The target was an Amphi-Trp domain-containing protein from Heliobacteriaceae, and the sequence used here may represent just one domain of it. The binding site was broad, covering several beta strands, their connecting loops and the largely hydrophobic face of a helix.

Target sequence: MARARVVTIDQAVKELSGVIKQLEDGAFRVGDAEIEVPKQILLQTKFDRGEHQGMSIRLSWDIIEEEEAIEEDPEDTEWHGEFRH

The starting design was a 65-residue minibinder that paired its strands with the target's through backbone hydrogen bonds and laid a helix against the target's nonpolar side chains.

Starting sequence: SNLSGNPYTVDDDGRKYSTLVINVRKEGDRVRLLIGFGKREPDMIEVSKEDFIRAVRDMIRFIRQ

The predicted pose of the binder on its target:
Amino acid sequence: MARARVVTIDQAVKELSGVIKQLEDGAFRVGDAEIEVPKQILLQTKFDRGEHQGMSIRLSWDIIEEEEAIEEDPEDTEWHGEFRH
Amino acid sequence: SNLSGNPYTVDDDGRKYSTLVINVRKEGDRVRLLIGFGKREPDMIEVSKEDFIRAVRDMIRFIRQ
């Protein structure tokens, strides 16, 4: 669960510019996770112009599970598929 | 092939998705900044990666005003 941080304008610009750079470089990291953003994504941008001026961006994508580990199943030493019934 | 354990949400149909949330709020000469994961909203639209980059640039412009 992420928490909001109060930072200087310069620091916020730096972090947001880093997001752009990571996306232009093709690899995006959040914490320990490295995310490959697909070509087609869902986007929402909202502005809050009242006394609490704010802006929000949401970027969403579906996760399609990779099947590459199945084509070879390396757990030949692990009996996870066998159960001593 | 990539990272396992990426933050995700499971919808009511069991489908997995990720939603990155970037939120800024002006607080005088400071900014309350959130970069994290959240939930999909119903009115999101399909766009390109370039459209997302443009949105982040708009946010930079917004906080500098």
């Amino acid at each position: 669960m992420a928490r909001a941080r109060v930072v200087t304008i310069d620091q916020a610009v730096k972090e947001l510019s880093g997001v752009i750079k990571q996306l232009e470089d093709g690899a995006f990291r959040v914490g320990d996770a490295e995310i490959e953003v697909p070509k087609q994504i869902l986007l929402q941008t909202k502005f809050d112009r009242g006394e609490h001026q704010g802006m929000s961006i949401r970027l969403s994508w579906d996760i399609i599970e990779e099947e590459e580990a199945i084509e070879e199943d390396p757990e030949d030493t692990e009996w996870h598929g066998e159960f001593r019934h | 092939s990539n990272l396992s354990g990426n933050p995700y949400t499971v919808d009511d149909d069991g489908r997995k998705y990720s939603t990155l949330v970037i939120n800024v709020r002006k607080e005088g000469d400071r900014v309350r900044l959130l970069i994290g994961f959240g939930k999909r909203e119903p009115d999101m639209i399909e766009v390109s990666k370039e459209d997302f980059i443009r949105a982040v640039r708009d946010m930079i412009r917004f906080i500098r005003q």

Each new design added a mutation to the incumbent, the best design up to that point. All structures and effects on binding described here are predictions rather than measurements, and they may be mistaken.

## Design 1: Leucine 3 to phenylalanine

The binder's Leu3 sat in a loop near the start of the chain, where it only grazed the target's Asp32. Changing it to phenylalanine left predicted binding unchanged, and the starting design remained the incumbent. The ring found no lasting contact, suggesting that the extra hydrophobic bulk had nowhere useful to settle.

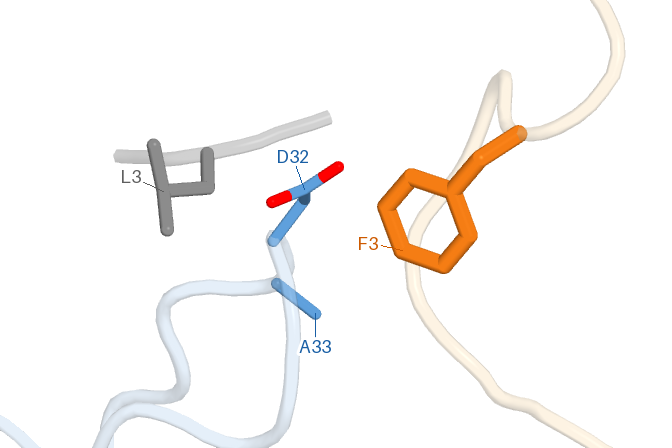
Leucine 3 to phenylalanine, with the old binder laid onto the new pose, the old side chain in gray, the new one in orange, and the target's Asp32 and Ala33 in blue. Dashes in these pictures mark polar contacts in a single prediction; the text counts only contacts that most of the models share.

## Design 2: Serine 18 to threonine

Ser18, in the binder's second strand, made backbone hydrogen bonds with the target's Ser60 and Trp61 and rested against that tryptophan. With threonine in its place, predicted binding improved, and this design became the incumbent.

Thr18 made the same contacts as the serine. Elsewhere, the binder's Leu20 gained packing against the target's Leu59, and the binder's Lys49 reached the target's Lys39 and hydrogen bonded to the backbone of its Val37. The binder's Leu33 and Phe37 lost touch with the target's Val7 and Trp61, respectively. Threonine branches close to the backbone and favors strands, so it may have steadied the pairing, though the contacts alone did not establish a cause.

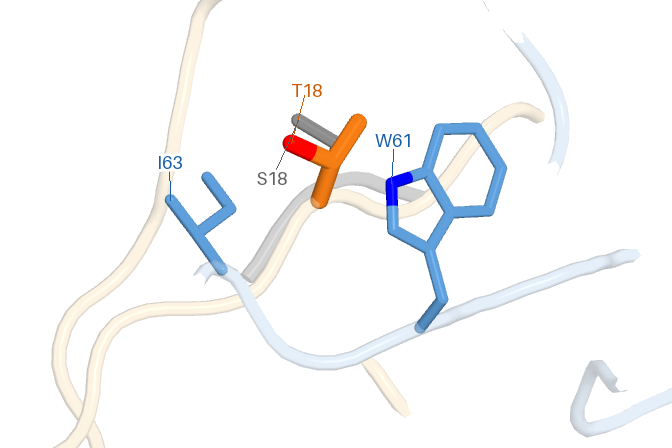
Serine 18 to threonine, beside the target's Trp61 and Ile63.

## Design 3: Phenylalanine 52 to alanine

Phe52 projected from the binder's helix into a hydrophobic cluster formed by the target's Leu23, Ile41, Leu43, Ile57 and Leu59. Replacing it with alanine improved predicted binding, and the mutation joined Thr18 in the new incumbent.

Ala52 touched only the target's Leu59. Meanwhile, the binder's opening loop engaged more closely: Leu3 met the target's Phe28 and formed a backbone hydrogen bond with its Gly31, and binder Pro7 reached target Val30. In exchange, the binder's Phe37 and Val47 stopped packing against the target's Ile35 and Ile41, respectively, and binder Lys49 lost its hydrogen bond to target Val37.

One plausible reading is that the ring crowded the cluster, and that a small, helix-friendly alanine let the two chains fit together more comfortably. A side chain can touch many neighbors and still be too large for its place.

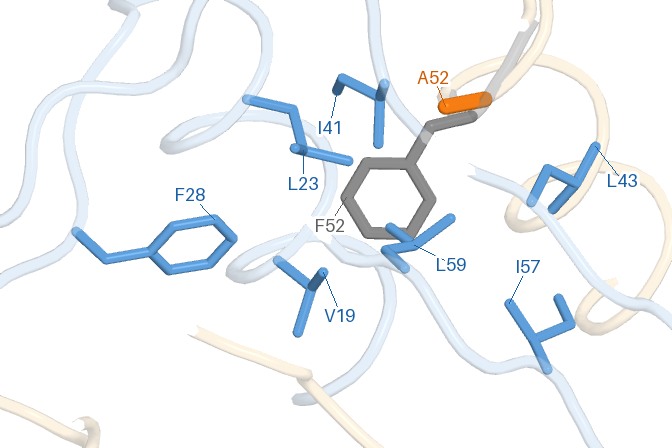
Phenylalanine 52 to alanine, among the target's Val19, Leu23, Phe28, Ile41, Leu43, Ile57 and Leu59.

## Design 4: Arginine 30 to serine

On the binder's third strand, Arg30 lay along the target's Val6, Val7 and Thr8. Predicted binding was about the same with serine, so the incumbent stayed. The shorter side chain only brushed the target's Val6 and Val7. Arginine had made no salt bridge here, and its packing was apparently dispensable.

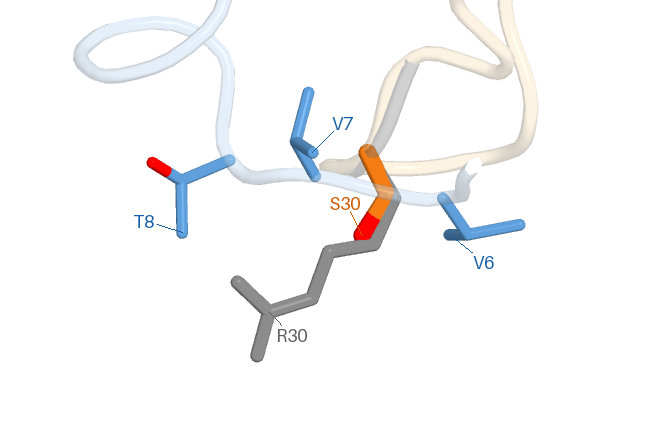
Arginine 30 to serine, alongside the target's Val6, Val7 and Thr8.

## Design 5: Arginine 57 to lysine

Arg57, in the binder's helix, leaned on the target's Ile20 and formed a salt bridge with its Glu24. The mutation to lysine made no appreciable difference to predicted binding and was not kept. Lys57 held the contact with Ile20 but lost the bridge, despite retaining a positive charge. That charge pair probably contributed little, as often happens when water competes for the charged groups.

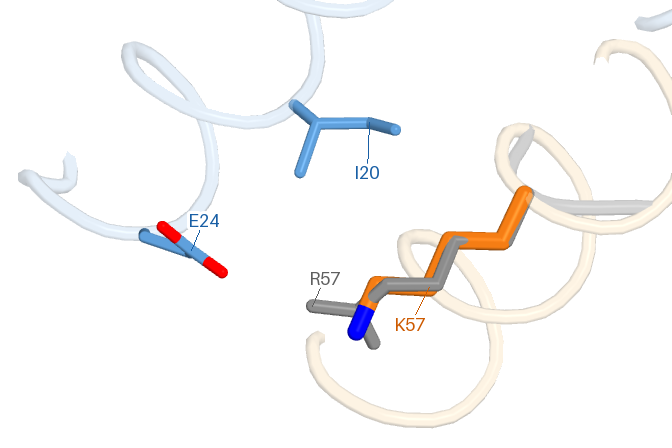
Arginine 57 to lysine, with the target's Ile20 and Glu24.

## Design 6: Tyrosine 8 to phenylalanine

The binder's loop residue Tyr8 nestled against the target's Ile35 and Ile63. When it became phenylalanine, predicted binding held steady, and the incumbent kept its tyrosine. Phe8 touched the same isoleucines. Since these side chains differ only by a hydroxyl group, the shared ring likely supplied whatever this nonpolar patch needed.

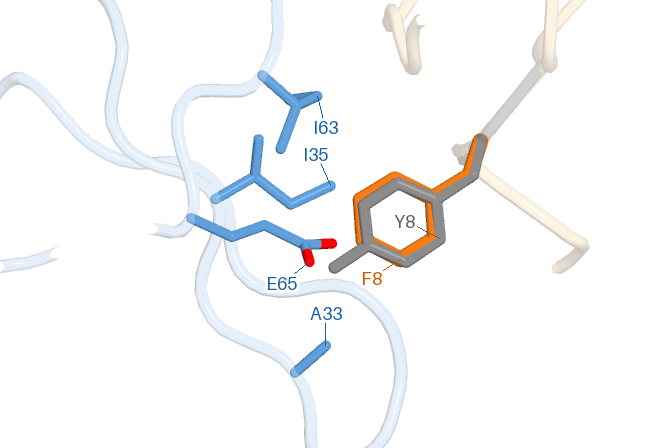
Tyrosine 8 to phenylalanine, near the target's Ala33, Ile35, Ile63 and Glu65.

## Design 7: Glutamate 27 to valine

Glu27, in the binder's second strand, had only a glancing contact with the target's Val6. Valine left predicted binding unchanged and was set aside. It made a similarly faint contact, now with the target's His52. The position seemed too peripheral for the exchange of a charge for a hydrophobic group to matter.

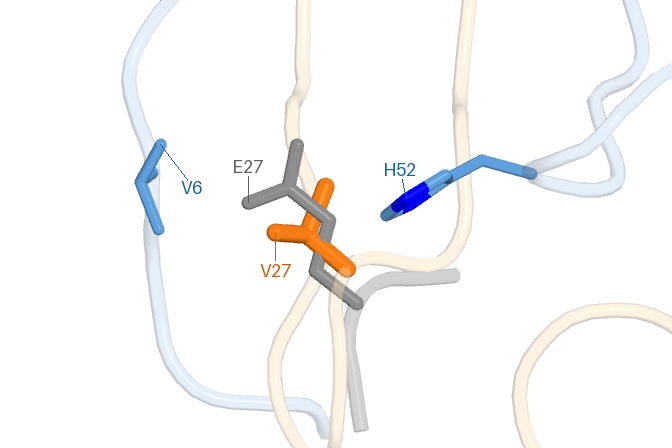
Glutamate 27 to valine, with the target's Val6 and His52.

## Design 8: Isoleucine 45 to tryptophan

Ile45, in the binder's fourth strand, paired with the target's Leu43 through a backbone hydrogen bond. Predicted binding neither rose nor fell appreciably with tryptophan, and the incumbent stood. Trp45 preserved the bond and added no packing. Because this interaction ran through the main chain, the size of the side chain probably had little bearing on it.

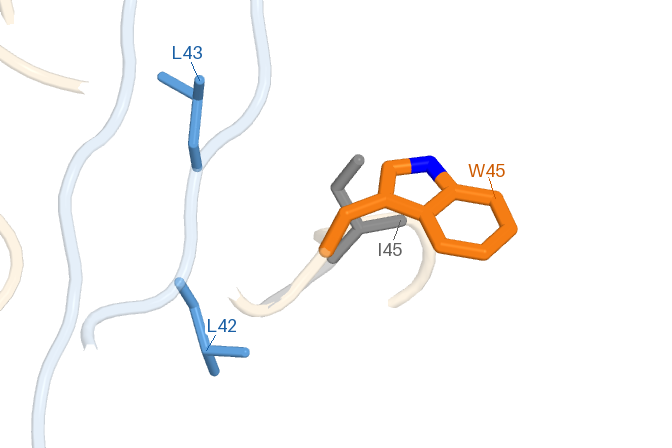
Isoleucine 45 to tryptophan, next to the target's Leu42 and Leu43.

## Design 9: Valine 24 to leucine

In the binder's second strand, Val24 both packed against the target's Met55 and shared a backbone hydrogen bond with it. The leucine design matched the incumbent in predicted binding and did not replace it. Leu24 retained these interactions, while the binder's Ile22 picked up a contact with the target's Leu16. Either aliphatic side chain appeared adequate beside the flexible methionine.

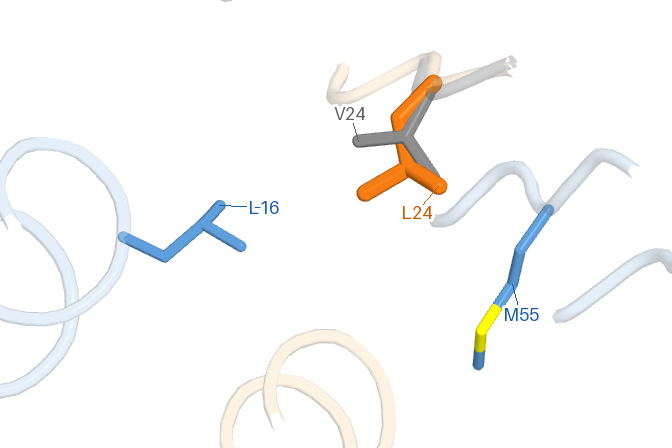
Valine 24 to leucine, near the target's Leu16 and Met55.

## Design 10: Lysine 49 to methionine

The binder's helical Lys49 lay against the target's Val37, Lys39 and Ile41, with a backbone hydrogen bond to Lys39. Swapping in methionine produced no real change in predicted binding, so lysine stayed.

Met49 kept the backbone bond and packed against the target's Leu23 and Val37. Binder Asn2 gained a hydrogen bond to the backbone of target Gly31, and binder Ile53 reached target Ile20, but binder Ala52 lost target Leu59. Lysine's long hydrocarbon stem can already serve as a nonpolar surface, so methionine may simply have traded one arrangement for an equivalent one.

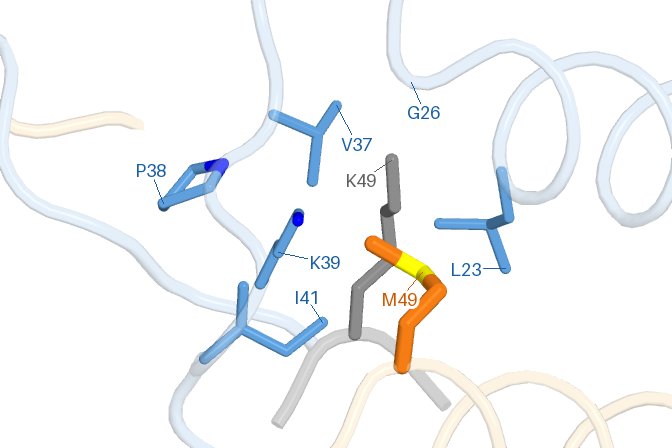
Lysine 49 to methionine, among the target's Leu23, Gly26, Val37, Pro38, Lys39 and Ile41.

## Design 11: Serine 4 to isoleucine

Ser4, in the binder's opening loop, just skimmed the target's Val30. Predicted binding was unchanged by isoleucine, which was not carried forward. Ile4 engaged the valine no more firmly, and the binder's neighboring Leu3 lost its backbone hydrogen bond with the target's Gly31. The loop probably did not hold this side chain where it could be buried.

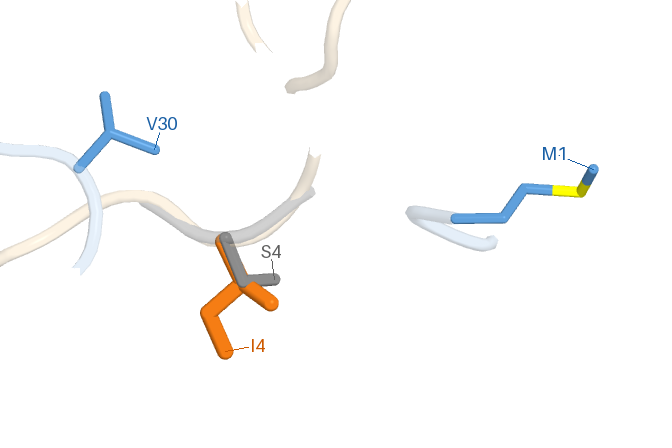
Serine 4 to isoleucine, with the target's Met1 and Val30.

## Design 12: Arginine 57 to tyrosine

The incumbent still carried Arg57 in its helix, touching the target's Ile20 and bridging to its Glu24. Tyrosine gave essentially the same predicted binding, and arginine was retained. Tyr57 packed against Ile20 without the salt bridge, and elsewhere the binder's Leu34 met the target's Ala2. Together with the lysine result, this suggested that quite different side chains could cover the isoleucine and that positive charge was optional.

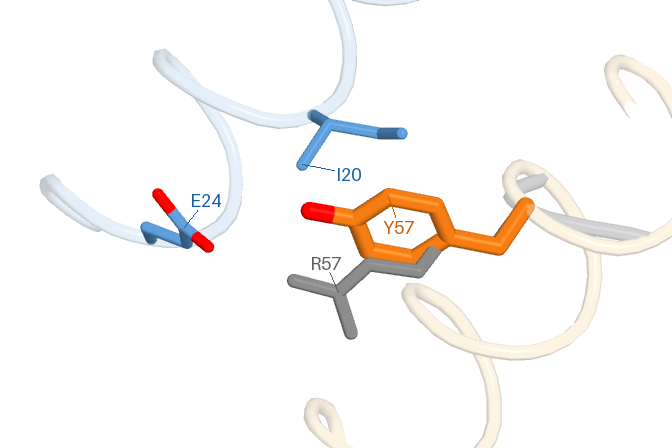
Arginine 57 to tyrosine, beside the target's Ile20 and Glu24.

## Design 13: Arginine 25 to histidine

Arg25, on the binder's second strand, rested against the target's His52. With histidine there, predicted binding stayed level, leaving the incumbent in place. His25 kept that contact, added packing against the target's Gly54 and hydrogen bonded to its Asp48. The contacts did not explain why these additions brought no benefit.

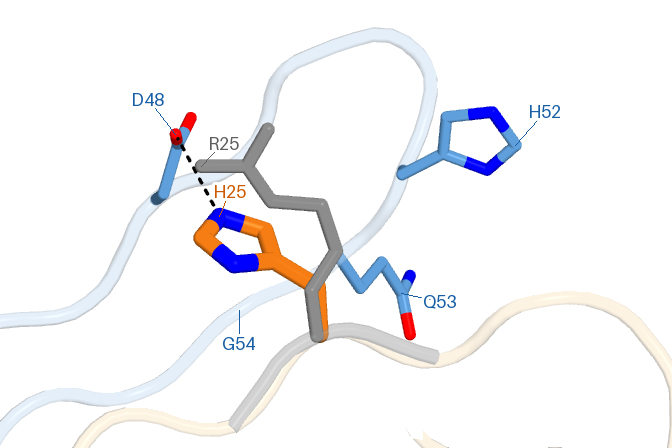
Arginine 25 to histidine, near the target's Asp48, His52, Gln53 and Gly54.

## Design 14: Lysine 16 to alanine

Lys16, also on the binder's second strand, shared a backbone hydrogen bond with the target's Ile63, packed against its Ile63 and Glu65, and formed a salt bridge with that glutamate. Alanine left predicted binding unaltered and was not adopted.

Ala16 maintained the bond and the packing with Ile63 but no longer reached Glu65. Binder Asn2 also gained a hydrogen bond to the backbone of target Gly31. The strand pairing likely mattered more here than the charge pair.

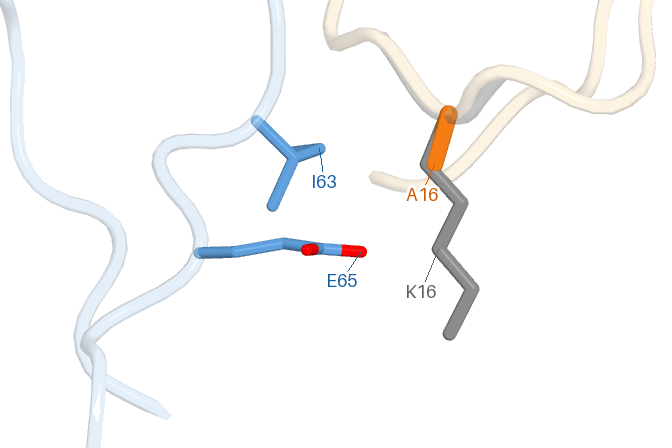
Lysine 16 to alanine, alongside the target's Ile63 and Glu65.

## Design 15: Leucine 20 to phenylalanine

From the middle of the binder's second strand, Leu20 touched the target's Phe28 and Leu59 and made a backbone hydrogen bond with the latter. Predicted binding was comparable with phenylalanine, so the incumbent held.

Phe20 kept those interactions and extended to the target's Val19. Around it, binder Ile35 lost contact with that same valine, while the target's Leu16 gained binder Ile22 as a partner and lost binder Val56. The larger ring seems to have redistributed the hydrophobic packing with no net gain.

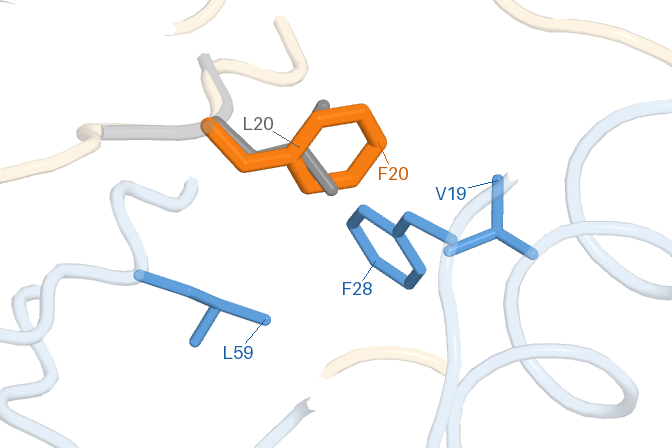
Leucine 20 to phenylalanine, among the target's Val19, Phe28 and Leu59.

## Design 16: Serine 4 to leucine

The binder's loop residue Ser4, still in faint contact with the target's Val30, was changed to leucine. Predicted binding remained where it was, and serine was kept. Leu4 had no stable partner on the target, and the backbone bond between binder Leu3 and target Gly31 disappeared, as it had with isoleucine. Neither hydrophobic replacement appeared to find a pocket.

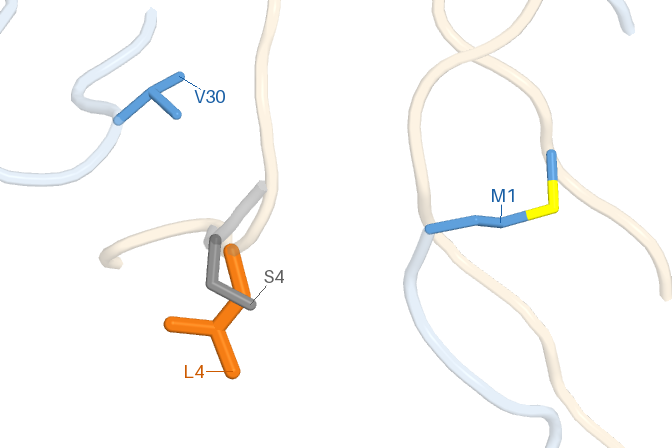
Serine 4 to leucine, with the target's Met1 and Val30.

## The final design

The best design overall was Design 3, which combined serine 18 to threonine with phenylalanine 52 to alanine. Its predicted binding was greatly improved over the start, and its interface was modelled with confidence.

Final sequence: SNLSGNPYTVDDDGRKYTTLVINVRKEGDRVRLLIGFGKREPDMIEVSKEDAIRAVRDMIRFIRQ

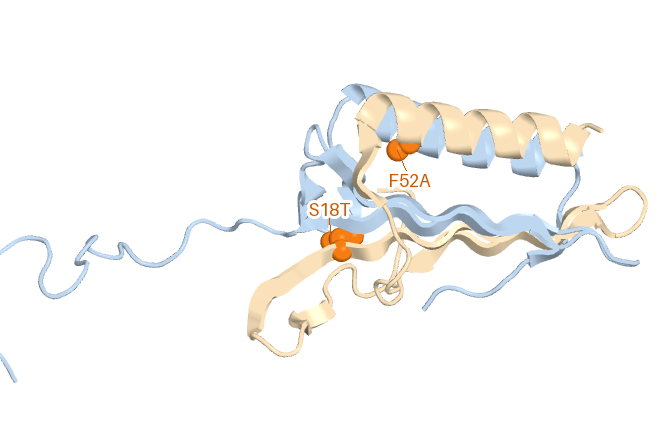
The whole final complex, with the target in pale blue, the binder in pale orange, and the changed side chains, Thr18 and Ala52, as orange spheres.

## What this target wants from a binder

The predictions favored a binder built on extensive strand pairing. Binder positions 16, 18, 20, 22, 24 and 26 bonded to the target's backbone between Gln53 and Ile63. Binder positions 31 and 33 paired with the target's Val7 and Arg5, and binder positions 45 and 47 with its Leu43 and Ile41. Strand-friendly residues suited this framework, with threonine preferred to serine at position 18.

Hydrophobic packing filled out the interface. Binder positions 8, 20 and 24 each accommodated alternative nonpolar or aromatic side chains. The binder's Val56, Met59, Ile60 and Ile63 covered the target's helix, and its Phe62 met the target's Phe47 and Met55, although none of these was tested by mutation. At binder position 52, the predictions favored a small alanine over a bulky phenylalanine.

The main thing to avoid, by these predictions, was a large ring at position 52. They also offered no reward for extra hydrophobicity or bulk at binder positions 3, 4, 27 or 45, and the salt bridges from positions 16 and 57 could each be lost without evident cost. They favored continuous backbone pairing and a nonpolar core with side chains sized to fit.